# Reading the mutations of an antibody Fv against a HigA antidote protein

How does an antibody grip a surface that mixes acidic side chains, greasy helical patches and exposed loop backbone? Polar groups give up water when buried and need new partners, while nonpolar groups need a close fit. The target posing this problem is a HigA-family addiction module antidote protein from Enterobacterales, possibly a single domain of it.

Target sequence: MSTEKSEPTTVGEMLNEEFLIPLNISPNELAALMGTSHERIRLIIENGQRLTPEEAMLFSEIFSTDVLFWTRLQKIHDAWASK

Starting Fv: VH: QVQLVESGGGVVQPGRSLRLSCAASGFTFSDYNMHWVRQAPGKGLEWVALILHDGSRKYYADSVKGRFTISRDNSKNTVYLQVNTLRAEDTALYYCARDSPSGLLGLFGSFDYWGQGTLVTVSS VL: QSVLTQPPSVSAAPGQMVTISCSGSSSNIGAFHVSWYQHLPGTAPKLLIYDNNKRPSGIPDRFSGSKSGTSVTLGITGLQTGDEADYYCGTVDLSRRAGVFGGGTKLTVL

This is the structural model for those sequences.
Amino acid sequence: MSTEKSEPTTVGEMLNEEFLIPLNISPNELAALMGTSHERIRLIIENGQRLTPEEAMLFSEIFSTDVLFWTRLQKIHDAWASK
Amino acid sequence: QVQLVESGGGVVQPGRSLRLSCAASGFTFSDYNMHWVRQAPGKGLEWVALILHDGSRKYYADSVKGRFTISRDNSKNTVYLQVNTLRAEDTALYYCARDSPSGLLGLFGSFDYWGQGTLVTVSS
Amino acid sequence: QSVLTQPPSVSAAPGQMVTISCSGSSSNIGAFHVSWYQHLPGTAPKLLIYDNNKRPSGIPDRFSGSKSGTSVTLGITGLQTGDEADYYCGTVDLSRRAGVFGGGTKLTVL
């Protein structure tokens, strides 16, 4: 049972809307920096797939965010979705 | 020993242009992103511009977009700031700073070495 | 009118401790690592703290940094007269797509 009325921001939404677009970084460029496929980035952004712990750490290194920024965002969404 | 030496400052009239230079030594210049930071008289530090190690990306403060251009020549270990259409509010000591890479992209690391600055005075 | 807010000045006696606060928002301190710089007028700024709480080589451990939410704090213990300087916090702000600094804090050691 959940008392929350709205879906929290996904990691993919935060990544695309608050990092990639404002910094003018393409998904292909991000995939290269991570050593992963363009398809994996697409799944995160478009399909709202969850990050692995390694991917969350890579994001923090790439974007110079706090190490827990991405995991915390994901945990908030996970808690909402489990209801 | 890491050194950054800025030059090219001077006294200029509003609307004129200057080219600032920062000569780097003591490190592999082409591995590092570089920044310009300025300080107006009696004011705090203001970030101005960033250029990535390979020159592929450049970022500017809103206050200077469209008027300033950052560039680099890795064969000469030099970063440049072309400052056009100068205004009175551009009067400042301009520092060159090295970005110590803390992320793989290197956009937003820390400034571990700074030059002594070059003074730009815009006076009518 | 700095994006990051610092007190304009702080003071304490030699040997004592002082803290300098720096407040921001979710678009800067809340998302990104923060650095601290010491600036003695007439000299180049000097990096004191990076990645919120790490010290570069050569910075004594009496300088410390911490982060809570959208604020960071620089701590200085065992104050010395040579610590009189301006201190700046710095990070990036995503909404501005720019580096940002606090307005600076003048430390006086009396």

All structures and binding effects here are inferred by computation, and none has been observed experimentally. Numbering runs sequentially along each chain. Binder residues carry VH or VL, and unprefixed residues belong to the target.

At the start, the VL CDR-L1 lies along the target loop S64–D66, VL L94 rests against helical E18, F19 and L23, and the VH CDR-H2 reaches L23, N24 and E29. Each design is compared with the reference, the best design so far.

## VH F108→G / VL A31→L

What follows from removing a CDR-H3 ring while enlarging a CDR-L1 side chain?

Result: Predicted affinity decreases. In the reference, VH F108 only grazes F63 and S64, while VL A31 hydrogen-bonds backbone to backbone with D66 and sits against F69. The mutant has no reliable pose, and neither mutation can be singled out.

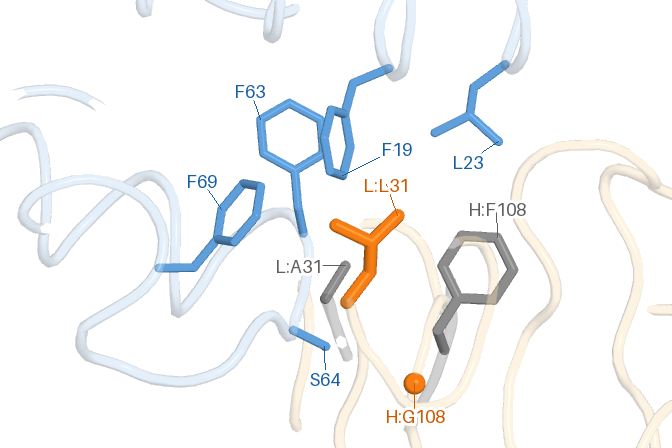
VH F108→G / VL A31→L near F19, L23, F63, S64 and F69, with old side chains gray, new ones orange and target residues blue. Only one of the repeated predictions is pictured each time, with dashes for its possible hydrogen bonds; a bond that most other predictions lack is treated as absent in the text.

## VH F108→N

How does a polar amide fare at this CDR-H3 position?

Result: Computed binding is about the same. VH N108 lies against S64 and hydrogen-bonds to its backbone, and VH R57 gains a bond to the L23 backbone. The new bonds may only repay the cost of shedding water. The reference stays.

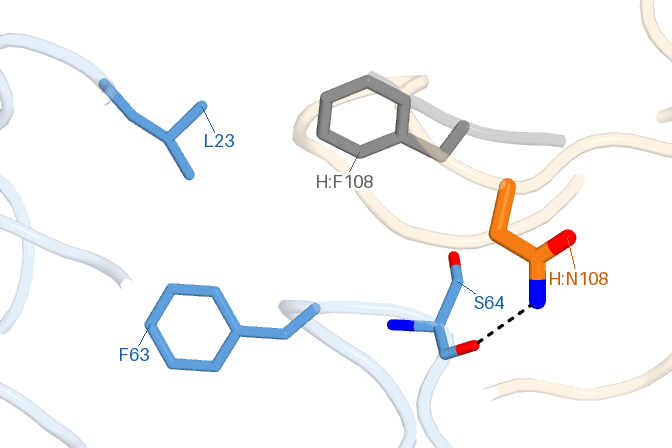
VH F108→N with L23, F63 and S64.

## VL H33→R

What does arginine do in place of this CDR-L1 histidine?

Result: Predicted affinity increases greatly, and this design becomes the reference. Both residues hydrogen-bond to the backbone of S64 and T65, but side-chain contact shifts from T65 and D66 to S64 and T65. A long, positive side chain plausibly suits this acidic neighborhood, although the small shift in contacts does not by itself explain so large a gain.

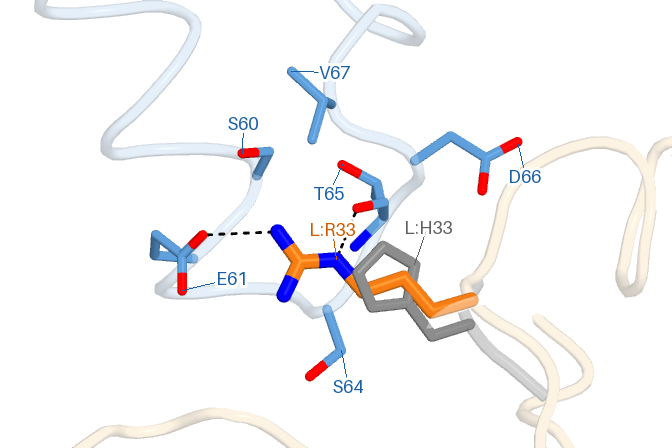
VL H33→R beside S60, E61 and S64–V67.

## VH L107→T / VL A31→Q

What happens when two nonpolar loop residues turn polar?

Result: Computed binding goes down sharply. VH L107 leans on L23, whereas threonine contacts F63 and hydrogen-bonds to its backbone and to S64. VL Q31 keeps alanine's contacts with D66 and F69. Added hydrogen bonds evidently guarantee nothing, and the cost cannot be assigned to either mutation.

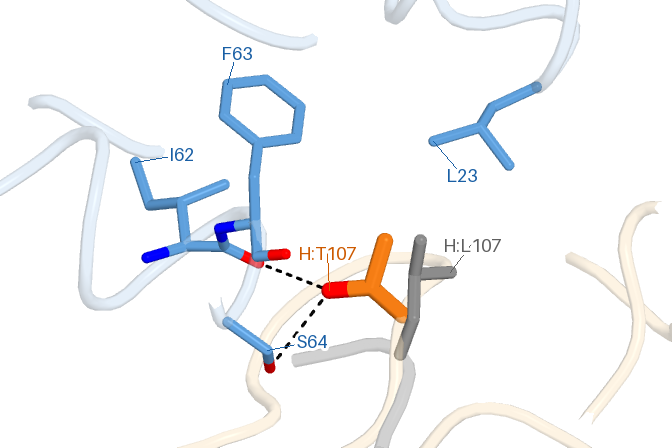
VH L107→T with L23, I62, F63 and S64.

## VH P101→K

How does lysine compare with proline in CDR-H3?

Result: The mutation is predicted to strengthen binding and is carried forward. Proline has no lasting target contact, but lysine hydrogen-bonds to the E61 backbone, and VL R33 now bonds to the S60 backbone. Positive groups probably suit this helix end, with its free carbonyls and acidic side chain.

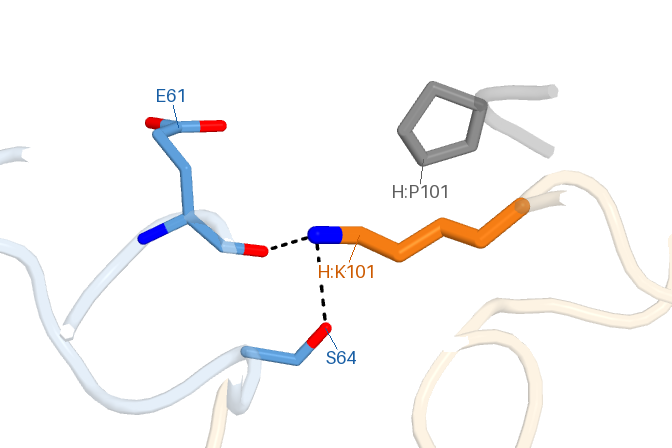
VH P101→K near E61 and S64.

## VH R57→K / VL A98→S

What comes of conservative swaps in CDR-H2 and CDR-L3?

Result: Predicted affinity increases, and both mutations enter the reference. VH K57 preserves arginine's salt bridge to E29 and its bond to the N24 backbone, and also nestles against I25. VL position 98 makes no consistent contact as either residue. The I25 contact may help, but neither mutation is tested alone.

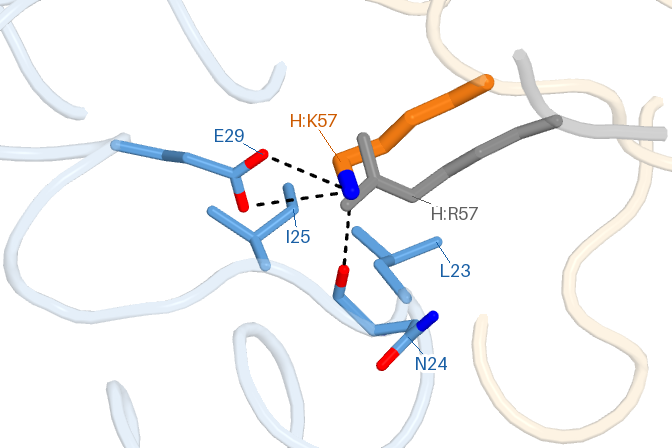
VH R57→K with L23, N24, I25 and E29.

## VL R33→E

What is the effect of reversing this charge?

Result: Computed binding goes down steeply. In the current reference, VL R33 forms a salt bridge with E61 and hydrogen-bonds to S60, alongside its hold on S64 and T65. With glutamate, no dependable pose emerges. Repulsion from E61 is a likely contributor.

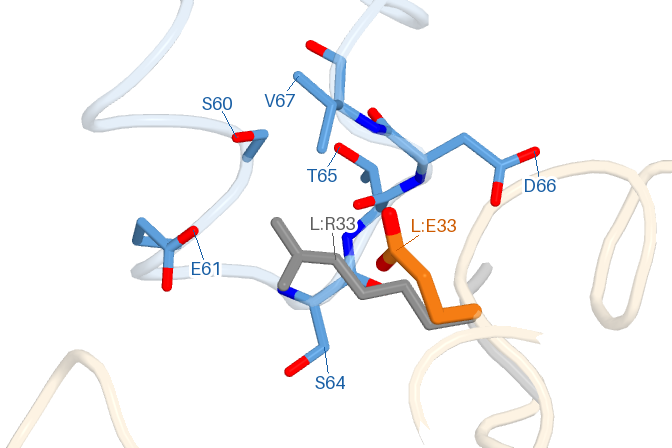
VL R33→E laid onto the reference pose, near S60, E61 and S64–V67.

## VL F32→S

What if this CDR-L1 ring becomes a small alcohol?

Result: A large decrease in affinity is predicted. Phenylalanine fits against F19 and T65, while serine merely brushes S64–D66. VL L94 also loses contact with E18 and L23, suggesting that the ring supports a wider nonpolar patch.

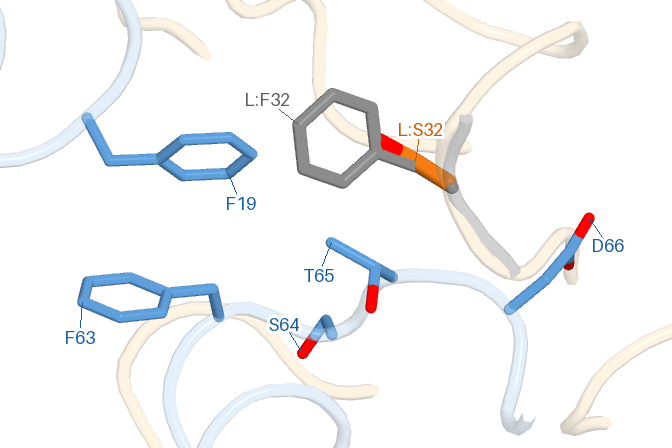
VL F32→S with F19 and F63–D66.

## VL R33→P

How does proline behave here?

Result: It is predicted to weaken binding. Proline rests on T65 and D66 but, lacking both a backbone NH and a charged tip, keeps none of arginine's polar contacts. VH K101 also lets go of E61, and VH L107 of F63, which it touches in this reference.

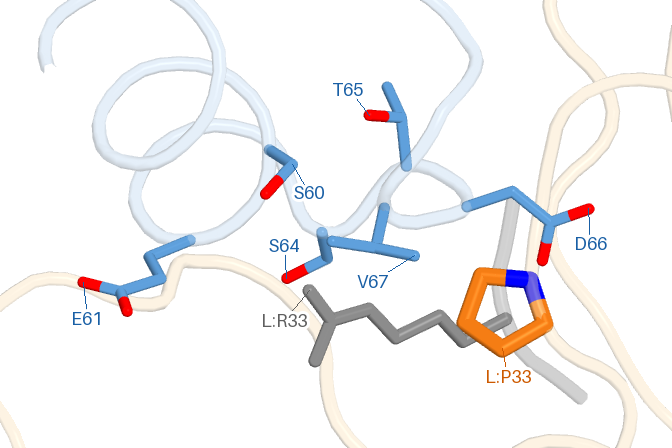
VL R33→P beside S60, E61 and S64–V67.

## VH L104→V

What does shortening this CDR-H3 side chain do?

Result: Predicted affinity is essentially unchanged, so the reference is kept. Leucine and valine both just skim the target's L33, so there is probably little to lose. Elsewhere, VH K57 gains contact with N24, and VL R97 loses its bond to the P22 backbone.

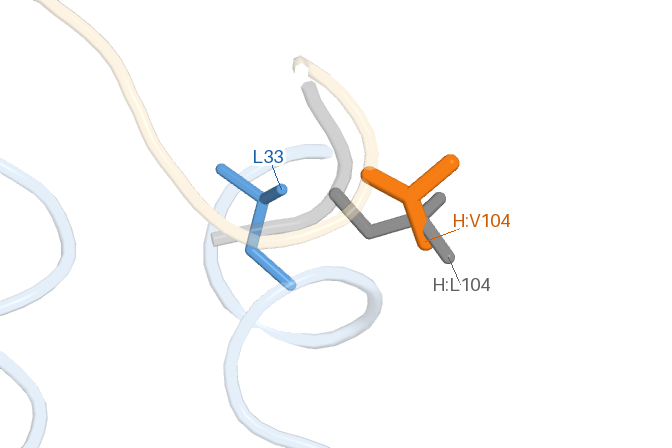
VH L104→V near the target's L33.

## VL R33→D / VL N52→L

What follows from an acid in CDR-L1 together with a leucine in CDR-L2?

Result: Computed binding goes down heavily. The mutations remove arginine's partnership with E61 and the amide through which VL N52 bonds to D66, and the pose is left uncertain. This echoes VL R33→E, though the leucine's share is unknown.

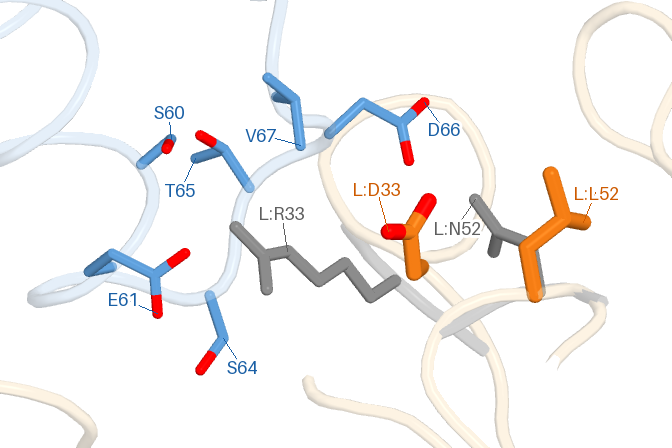
VL R33→D / VL N52→L laid onto the reference pose, near S60, E61 and S64–V67.

## VL R33→A

What happens with only a methyl group at this position?

Result: Predicted affinity decreases markedly. Of arginine's contacts, only the backbone-to-backbone bond with S64 survives. Since alanine introduces no negative charge, the loss suggests that arginine's side chain contributes directly.

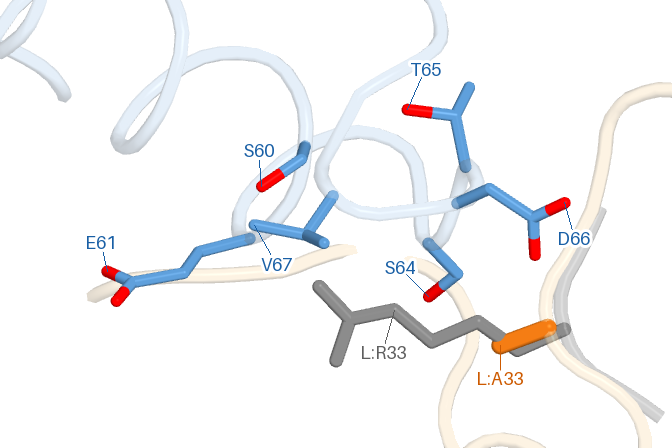
VL R33→A with S60, E61 and S64–V67.

## VL F32→Y

What difference does a hydroxyl on the ring make?

Result: Computed binding goes down, though less than with serine. Tyrosine still meets F19 and T65, but VH L107 loses F63, VL L94 loses L23, and VL R97 loses its bond to P22. The hydroxyl may nudge the surrounding loops out of place.

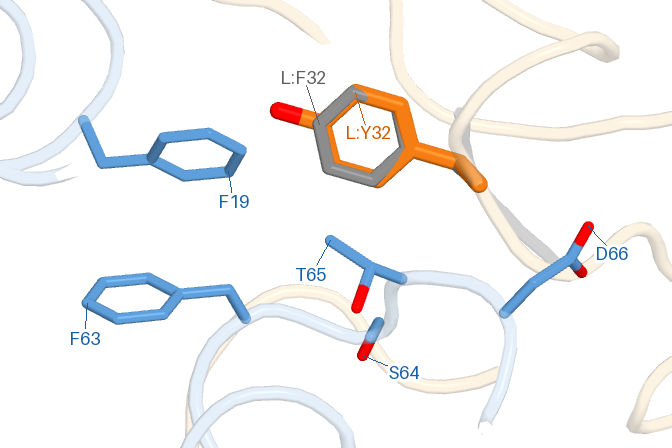
VL F32→Y with F19 and F63–D66.

## VL R33→S

How does a short hydrogen-bonding side chain compare with arginine?

Result: Serine is predicted to weaken binding greatly. Like alanine, it retains only the backbone bond with S64 and is presumably too short to reach S60 or E61. The salt bridge from VH K101 to E61 also disappears.

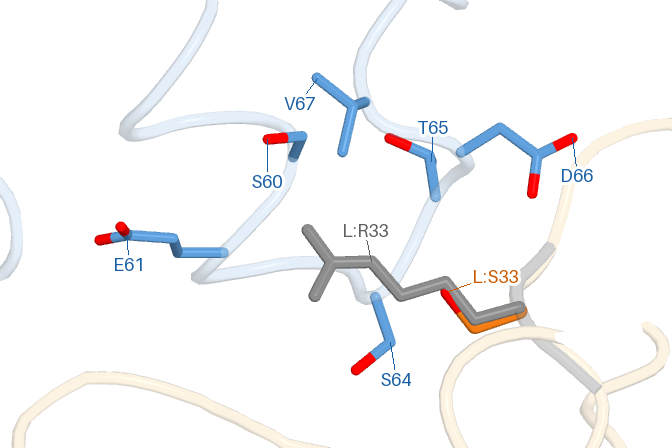
VL R33→S beside S60, E61 and S64–V67.

## VH G109→Y

What happens when a CDR-H3 glycine acquires a ring?

Result: Computed binding holds roughly level, and the reference stays. Tyrosine, like glycine, hardly reaches S64. VH L105 gains contact with the target's L33, perhaps offsetting lost contacts with L23, F63 and the E61 backbone.

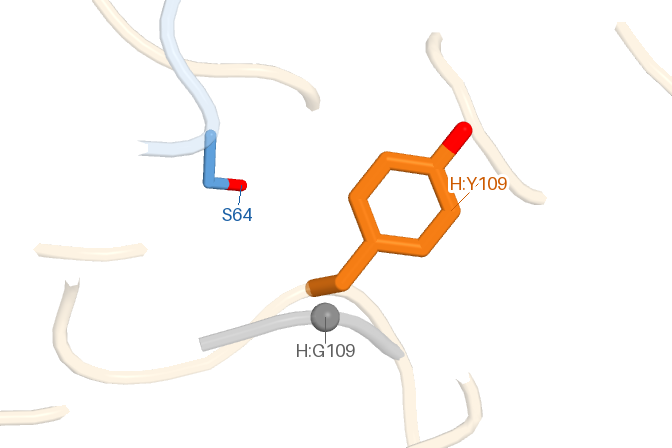
VH G109→Y near S64.

## VL R33→Y

How does a large, neutral side chain fare here?

Result: Predicted affinity decreases. Tyrosine keeps the S64 backbone bond and lies along S64–D66, but lacks arginine's links to S60 and E61. Like proline, it retains contact with T65, which may be why both cost less than alanine or serine. That contact alone seems insufficient, since the original histidine has it too.

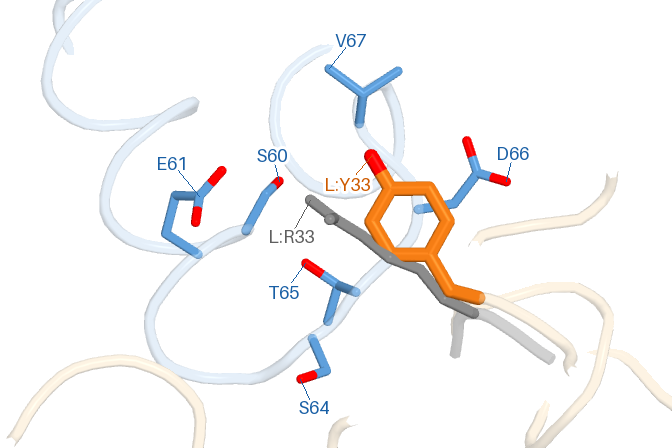
VL R33→Y with S60, E61 and S64–V67.

## VH L107→E / VL N52→G

What comes of adding an acid to CDR-H3 while removing a CDR-L2 side chain?

Result: The pair is predicted to weaken binding substantially. VH L107 bonds backbone to backbone with I62 and contacts F63, whereas glutamate lies against L23. VL G52 loses the bond to D66, and VL R33 loses its side-chain hold on S60 and T65. A new salt bridge from VL R97 to E18 does not compensate. An acid against nonpolar surface and the loss at D66 are both plausible causes.

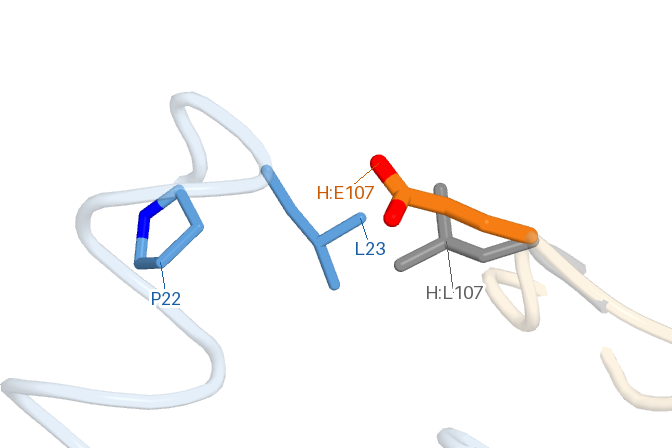
VH L107→E near P22 and L23, with the old binder laid onto the new pose.

## What this target wants from a binder

The best design carries VH R57→K / VH P101→K / VL H33→R / VL A98→S. Its predicted affinity is far higher than at the start, and its interface is modelled with confidence.

Final Fv: VH: QVQLVESGGGVVQPGRSLRLSCAASGFTFSDYNMHWVRQAPGKGLEWVALILHDGSKKYYADSVKGRFTISRDNSKNTVYLQVNTLRAEDTALYYCARDSKSGLLGLFGSFDYWGQGTLVTVSS VL: QSVLTQPPSVSAAPGQMVTISCSGSSSNIGAFRVSWYQHLPGTAPKLLIYDNNKRPSGIPDRFSGSKSGTSVTLGITGLQTGDEADYYCGTVDLSRRSGVFGGGTKLTVL

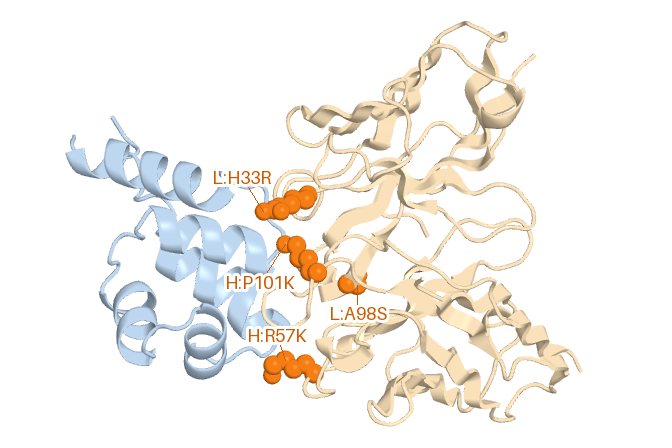
The final complex, with the target pale blue, the binder pale orange and the side chains that differ from the start as orange spheres.

The predictions favor long, positive side chains around S60, E61 and S64: above all arginine at VL 33, supported by lysine at VH 101. They also favor phenylalanine at VL 32, against F19 and T65, over either serine or tyrosine.

Around this core, VH K57 pairs with E29, VL N52 and framework VL K67 engage D66, and VL A31 meets F69 and the D66 backbone. VH L107 covers F63, VH Y59 and VL L94 cover L23, and VL R97 holds P22. These roles rest on modelled contacts, since none of these positions is mutated alone. VH 104, 108 and 109 tolerate the substitutions tried, without predicted gain.

The predictions argue most strongly against acidic or small side chains at VL 33 and against removing the ring at VL 32. Less certainly, because the evidence comes from paired mutations, they discourage polar residues at VH 107, larger ones at VL 31 and loss of the amide at VL 52.